The starting design is an 85-residue minibinder that lays its strands against strands and neighbouring loops of the target, a DUF5753 domain-containing protein.

Target sequence: MRMGVDVVLMQVTQRGTSPKKRRLTTVEFVQDEADLFSGLCVNSSLPMLNRVDPYRTQILTPADMPQFISEVEATCDLVKGQRERDILRKIHELAERCAEAASLELHLQGD

Starting binder: DYVARDLYNRLDRYLAQERLRERGIEVRPTPENSLIVRFPDGKRIRIIYDPNNDVLMAPNVRVRSKDEAVRFYEDLRREVERYFQ

Folding the sequences together gives this model.
Amino acid sequence: MRMGVDVVLMQVTQRGTSPKKRRLTTVEFVQDEADLFSGLCVNSSLPMLNRVDPYRTQILTPADMPQFISEVEATCDLVKGQRERDILRKIHELAERCAEAASLELHLQGD
Amino acid sequence: DYVARDLYNRLDRYLAQERLRERGIEVRPTPENSLIVRFPDGKRIRIIYDPNNDVLMAPNVRVRSKDEAVRFYEDLRREVERYFQ
């Protein structure tokens, strides 16, 4: 499979009350350089990770972070490769930041 | 003055060259103002343009100034040319 899933931390500013007025700013991102994260999602038995679609964008809010962080941690304990652990550690760090601010989202961006 | 936007558009044109595609280097624009670049050895890079701040981002790189834009473009060209060696 040659589809990557990048994890992008977004700052959300809503102008007015309309969802069409959402302004997004990219804060930071973790690149899925070798399609490692997408492969872990597709092969995962964990519900939030396995639901990730490498052909679409999934948007996770701060309310999603406790489960997402738990699944990333569990996956990190299971993987054998250093490259997989390194990317998961970076993703974990962004997820922790997202959990601590109501104005942040994680966008899981496929190809 | 839209330094990062100009760089983004220049990268889009450069990476779309048939010469690169024939060598197995592929570029795909996304609805999120990004370019996904794939290389024949499986390397994958996402280049993000943030229109709200006029910033171009790649892994560990943020481009705001003309000097940064020139450096980024030349570094990317050098990386691409390695596949033609």
């Amino acid at each position: 499979m040659r589809m990557g899933v990048d994890v992008v931390l977004m700052q959300v500013t809503q102008r007015g009350t309309s969802p069409k007025k959402r302004r997004l700013t990219t804060v930071e991102f973790v690149q899925d350089e070798a399609d490692l994260f997408s492969g872990l999602c597709v092969n995962s038995s964990l519900p939030m990770l396995n639901r990730v679609d490498p052909y679409r964008t999934q948007i996770l809010t701060p309310a999603d972070m406790p489960q997402f962080i738990s699944e990333v941690e569990a996956t990190c304990d299971l993987v054998k490769g250093q490259r997989e652990r390194d990317i998961l550690r970076k993703i974990h760090e962004l997820a922790e930041r997202c959990a601590e601010a109501a104005s942040l989202e994680l966008h899981l961006q496929g190809d | 003055d839209y330094v990062a936007r100009d760089l983004y558009n220049r990268l889009d044109r450069y990476l779309a060259q048939e010469r690169l595609r024939e060598r197995g280097i592929e570029v795909r624009p996304t609805p999120e103002n990004s370019l996904i670049v794939r290389f024949p050895d499986g390397k994958r890079i996402r280049i993000i343009y943030d229109p709200n701040n006029d910033v171009l981002m790649a892994p560990n790189v943020r481009v705001r100034s003309k000097d940064e834009a020139v450096r980024f473009y030349e570094d990317l060209r050098r990386e691409v040319e390695r596949y033609f060696q």

All structures and outcomes here are computed, and none has been confirmed by experiment.

The binder's Arg38, Arg44 and Arg46 form salt bridges with an acidic patch made of the target's Asp6, Asp35 and Asp111. Further along, binder Ile48 rests on target Phe29, while binder Asp50, Asn52, Met57 and Arg62 meet the target strand between Arg23 and Val27. Each variant is made from, and compared with, the best design so far, which I call the baseline.

The predicted consequence of Arg46Glu is greatly weakened binding. In the baseline, this arginine on the binder's third strand pairs with target Asp6 and hydrogen bonds to target Gln31, Gln109 and Gly110. Glutamate would put a negative charge beside the acidic patch, so repulsion is a plausible cause, though the variant has no reliable pose to inspect. Arg46 stays.

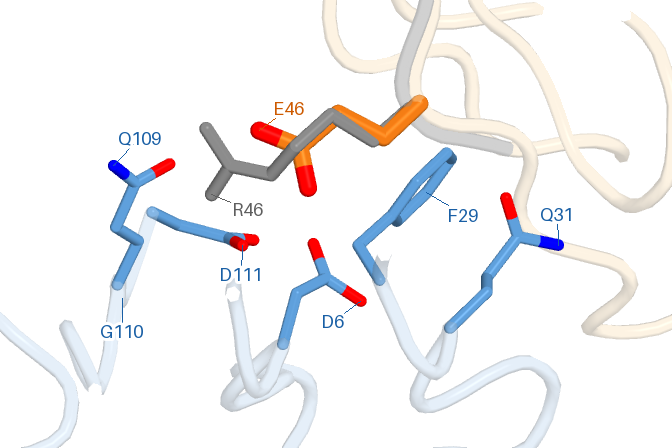
Arg46Glu laid onto the baseline pose, with the old side chain gray, the new one orange, and target residues including Asp6, Gln109 and Asp111 blue. In every panel, a dashed line is a polar contact in that particular model; the text follows the consensus of the predictions, so the two can differ.

With Pro29Ala, the binder is predicted to bind more strongly than the baseline. Neither residue makes a lasting target contact from this first-strand position, but binder Arg46 now settles against target Phe29. Proline fits poorly in most strands, so alanine may help indirectly by relaxing the sheet. This becomes the baseline.

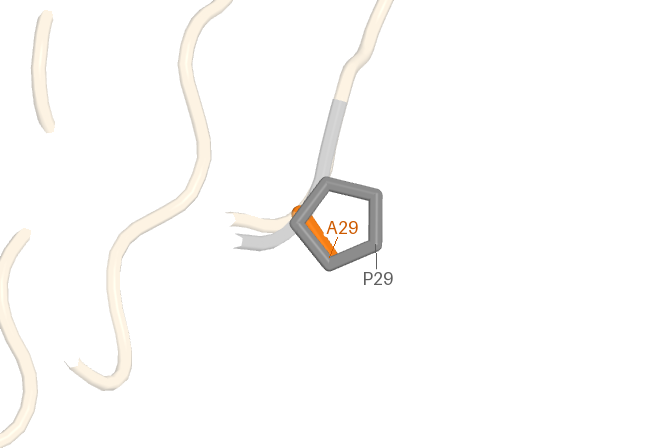
Pro29Ala, with no target residue near enough to draw.

Arg46Gly together with Arg62Lys probably impairs binding, and by a large predicted margin. Glycine removes the side chain that reaches target Asp6, Phe29 and Gln109, while lysine replaces a fifth-strand arginine that hydrogen bonds to the backbone of target Val27. The variant cannot be placed with confidence. The earlier result makes position 46 the natural suspect, but the changes are not separated here, and both are dropped.

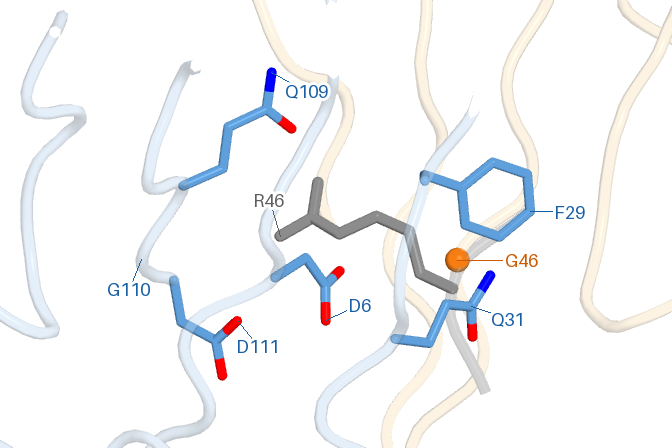
Arg46Gly among target residues including Asp6, Phe29 and Gln109.

The Met57Leu variant is expected to leave the binder better able to bind the target. Both side chains lie against target Thr26 from the fourth strand, and binder Asn53 gains contact with target Thr25. Leucine is similarly hydrophobic but less flexible, which may give a steadier fit. The change is carried forward.

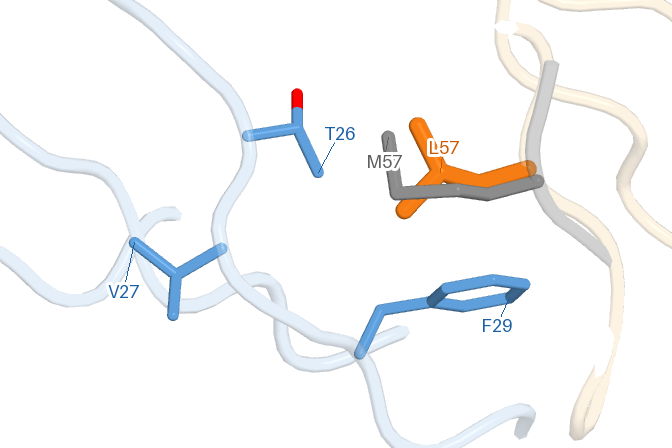
Met57Leu beside target Thr26, Val27 and Phe29.

Think of Glu32Gln plus Asp50Glu as a large downgrade to predicted binding. In a binder loop, Gln32 still touches target Gln109 but lacks the glutamate's hydrogen bond to target Thr57. On the third strand, the longer Glu50 keeps the aspartate's contacts and adds packing and hydrogen bonding with target Thr26. Binder Asn52 also gains a bond to target Thr25, but binder Ile48 and Asn53 lose their packing against target Val8 and Thr25, respectively. The new bonds apparently do not repay the losses, and either change could be responsible. Neither is kept.

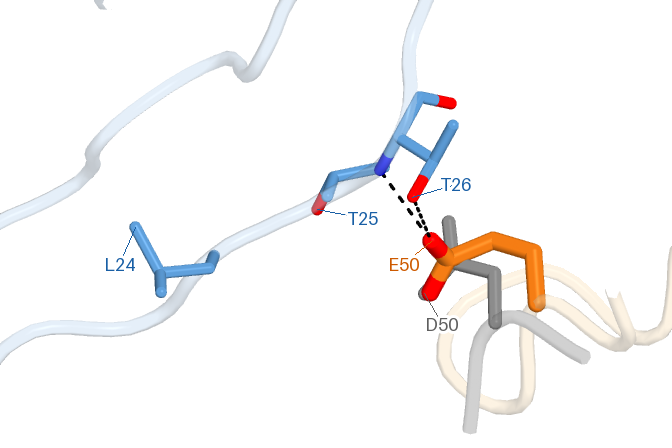
Asp50Glu beside target Leu24, Thr25 and Thr26.

For Ile48Leu with Asn53Met, predicted binding moves in no clear direction. Ile48 sits against target Val8 and Phe29, whereas leucine only grazes target Val8, Thr26 and Gln109. In the binder's loop, Met53 touches target Thr25 as asparagine does. Elsewhere contacts shift both ways: binder Arg44, for instance, trades a backbone bond to target Gln31 for one to Glu33, and binder Pro59 leaves target Phe29. The gains and losses may cancel, and the baseline stands.

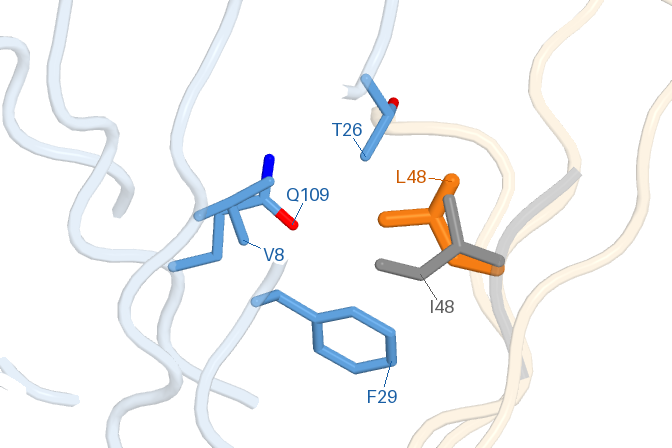
Ile48Leu with target Val8, Thr26, Phe29 and Gln109.

Combining Arg13Glu and Ile45Gln results in stronger predicted binding. Position 13, on the first helix, has no consistent target contact before or after. On the third strand, Gln45 lies against target Gln31, which isoleucine only brushes, and binder Arg44 adds a backbone-to-backbone hydrogen bond with target Glu33. A polar amide may suit that neighbour better, but an indirect contribution from Glu13 cannot be excluded. Both changes join the baseline.

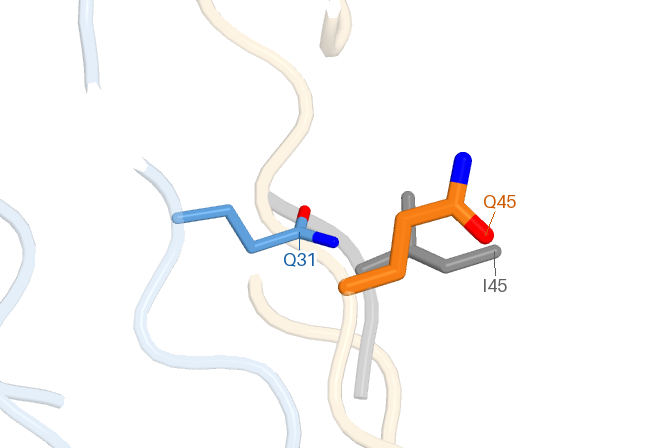
Ile45Gln next to target Gln31.

With Arg62Gln, the binder is modelled to bind about as strongly as the baseline. The shorter glutamine loses the hydrogen bond to the backbone of target Val27 and hardly reaches that residue, which suggests the bond contributes little. Arg62 is retained.

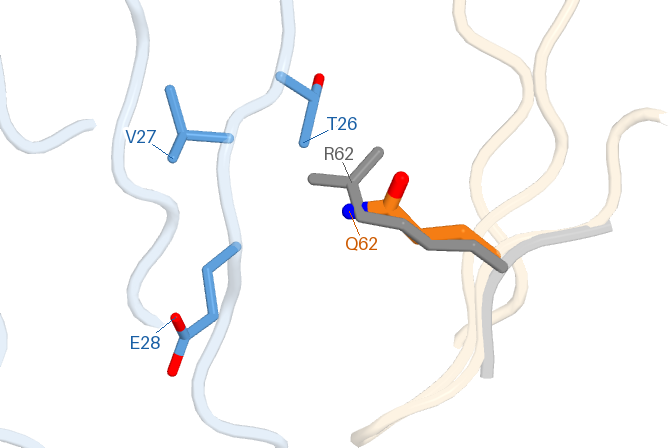
Arg62Gln near target Thr26, Val27 and Glu28.

Asn52Asp probably impairs binding, going by the prediction. This loop residue keeps its contacts with target Arg23 and adds a salt bridge there, but loses its hydrogen bond to the backbone of target Leu24. Binder Asp50 and Asn53 also stop packing against target Thr25, although Asn53 now hydrogen bonds to it. Another negative charge so near binder Asp50 may unsettle the loop enough to outweigh the salt bridge. Asn52 stays.

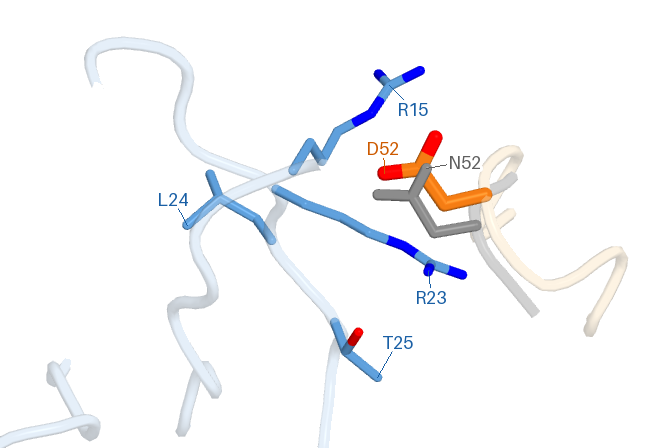
Asn52Asp with target Arg15, Arg23, Leu24 and Thr25.

The variant carrying Arg46Met and Asn53Trp is expected to be far less able to bind the target. Methionine is long, but it cannot replace the arginine's salt bridge to target Asp6 or its side-chain bonds to target Gln109 and Gly110. Tryptophan adds considerable bulk where Asn53 meets target Thr25. With no trustworthy pose, their effects cannot be told apart, and both are discarded.

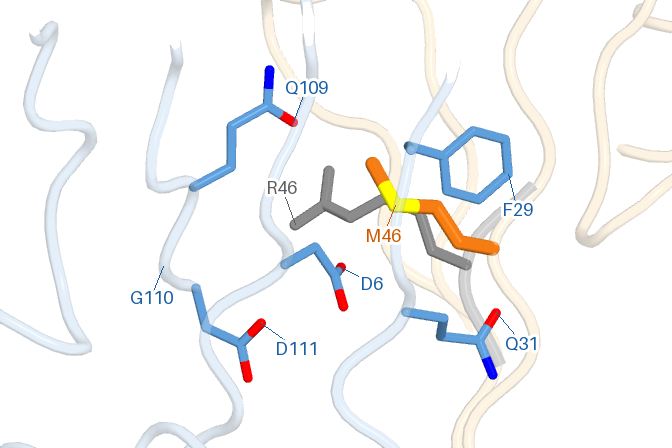
Arg46Met among target residues including Asp6, Phe29 and Gln109.

Count Gln45Phe as a downgrade to computed binding. The ring makes only glancing contact with target Gln31, where glutamine fits closely, and binder Arg46 and Pro59 both lose their packing against target Phe29. Like isoleucine before it, this hydrophobic residue engages target Gln31 poorly, which supports a preference for a flexible polar side chain. The baseline keeps Gln45.

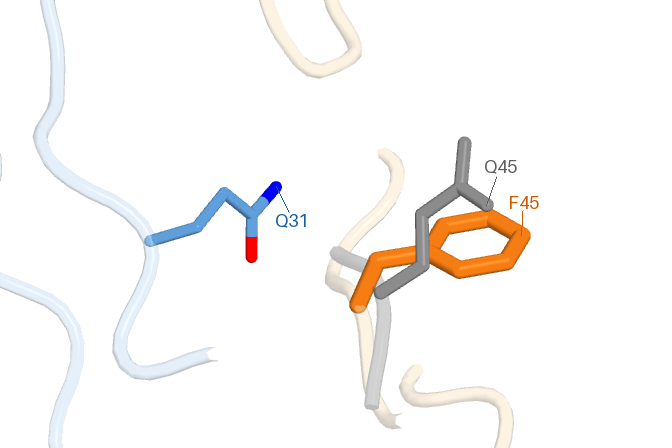
Gln45Phe next to target Gln31.

For Ile36Leu with Arg38Lys, the direction of predicted binding is steeply downward. Both positions are on the second strand, where Ile36 rests on target Asp111, and Arg38 bridges target Asp35 and Asp111 while hydrogen bonding to the backbone of target Arg2. The variant finds no dependable placement. Lysine keeps the charge but lacks arginine's broad, forked end, and leucine branches differently, so shape could matter at either site. The baseline is unchanged.

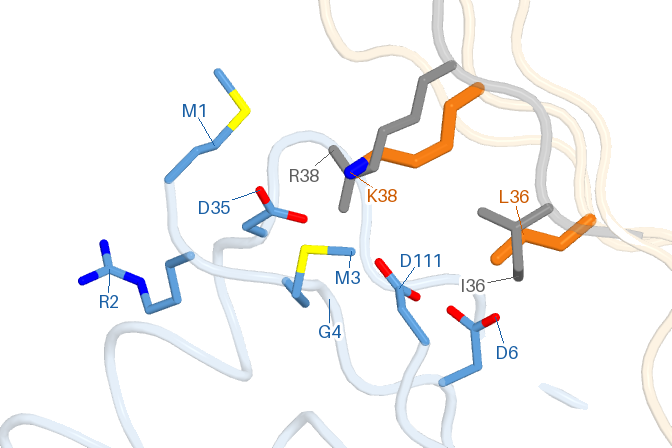
Arg38Lys and Ile36Leu with target residues including Arg2, Asp35 and Asp111.

The computed consequence of Glu26Leu plus Arg38Met is much weaker binding. Glu26, on the first strand, has no regular target contact, while methionine at 38 gives up the charge that pairs with target Asp35 and Asp111. That loss seems the likelier cause, but the pose is uncertain and Leu26 could affect the binder's own fold. Neither change is carried forward.

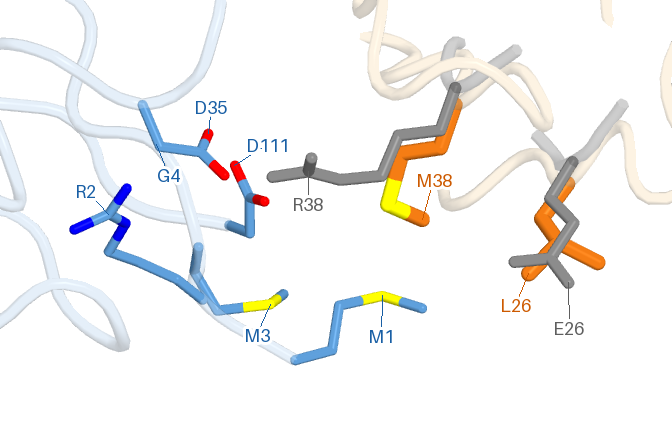
Arg38Met and Glu26Leu with target residues including Arg2, Asp35 and Asp111.

With Arg44Tyr and Arg62Asn, the binder is predicted to bind far more weakly than the baseline. From the third strand, Arg44 forms salt bridges with target Asp6 and Asp111 and hydrogen bonds along target Gln31 to Glu33. Neutral tyrosine cannot supply those salt bridges, and no convincing pose emerges. Since position 62 tolerates glutamine, suspicion falls on position 44, although neither change is tested alone. Both arginines stay.

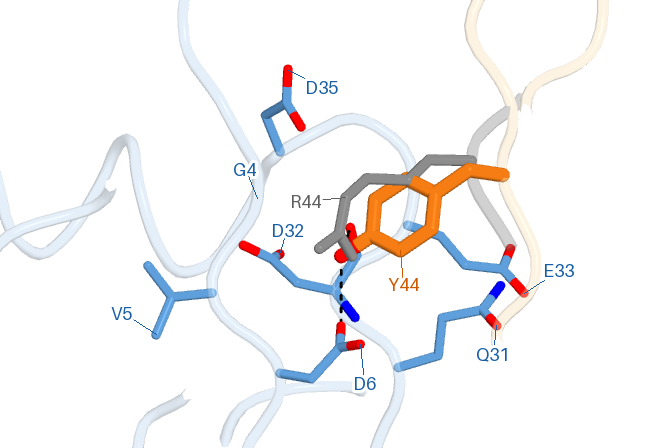
Arg44Tyr among target residues including Asp6, Gln31, Asp32 and Glu33.

Thr30Tyr is predicted to impair binding severely. This first-strand threonine only skims target Gly110 and Asp111, so lost contacts do not explain the result. There may be no room for an aromatic ring, but the variant's placement is too uncertain to confirm a clash. Thr30 is kept.

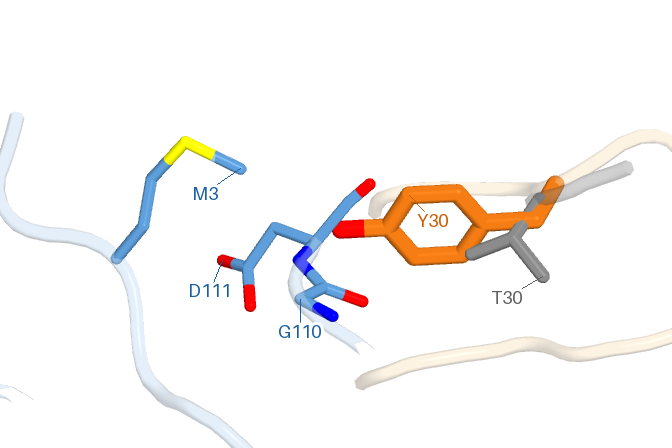
Thr30Tyr laid onto the baseline pose, near target Met3, Gly110 and Asp111.

The Asn52Leu variant is expected to leave the binder about as able to bind the target. Leucine gives up the hydrogen bonds to target Arg23 and Leu24 but still lies against target Arg23 and Thr25. Packing may therefore be enough here, and aspartate's poorer result probably owes more to its charge or the neighbouring shifts than to the missing bond. The baseline stands.

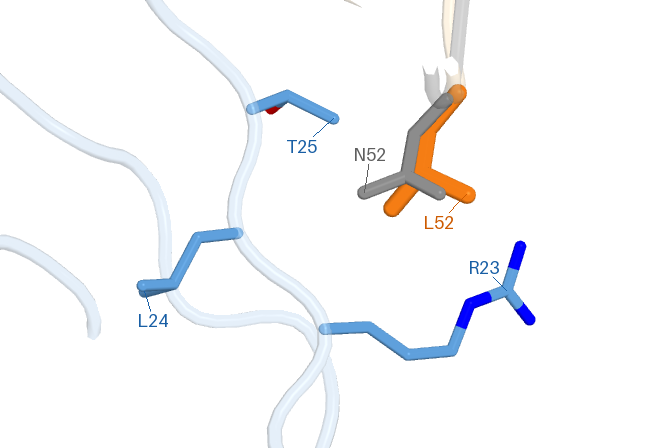
Asn52Leu beside target Arg23, Leu24 and Thr25.

The best design overall carries Arg13Glu, Pro29Ala, Ile45Gln and Met57Leu. Its interface is modelled with confidence, and it is predicted to bind far better than the starting design.

Final binder: DYVARDLYNRLDEYLAQERLRERGIEVRATPENSLIVRFPDGKRQRIIYDPNNDVLLAPNVRVRSKDEAVRFYEDLRREVERYFQ

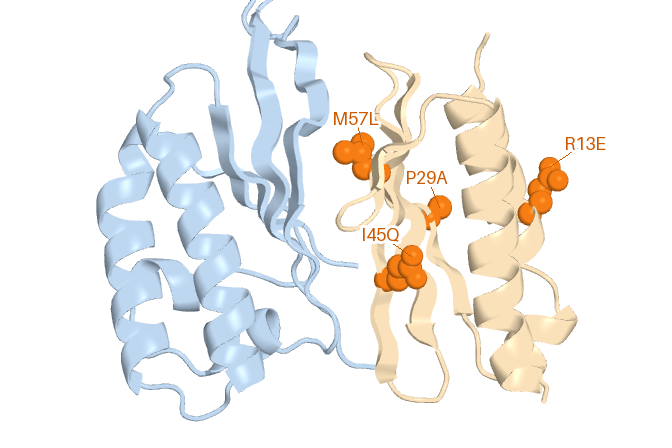
The whole final complex, with the target pale blue, the binder pale orange, and side chains that differ from the start as orange spheres.

Against this target, the predictions favor arginines at binder positions 38, 44 and 46, where they can both pair with the target's acidic patch (Asp6, Asp35 and Asp111) and hydrogen bond to nearby backbone. Every variant that replaces one fares far worse, even with lysine, though only Arg46Glu tests such a loss alone.

Around that core, they favor a polar glutamine at binder position 45 against target Gln31, leucine at 57 against target Thr26, and alanine over proline at 29. Binder positions 48, 52, 53 and 62 look more forgiving, accepting leucine, leucine, methionine and glutamine, respectively, without a clear gain.

The predictions argue against aromatic bulk at binder positions 30 and 45, and against aspartate at 52 despite its salt bridge. Binder Glu32, Ile36 and Asp50 are also safest left alone, since even conservative replacements there belong to paired changes with large predicted losses.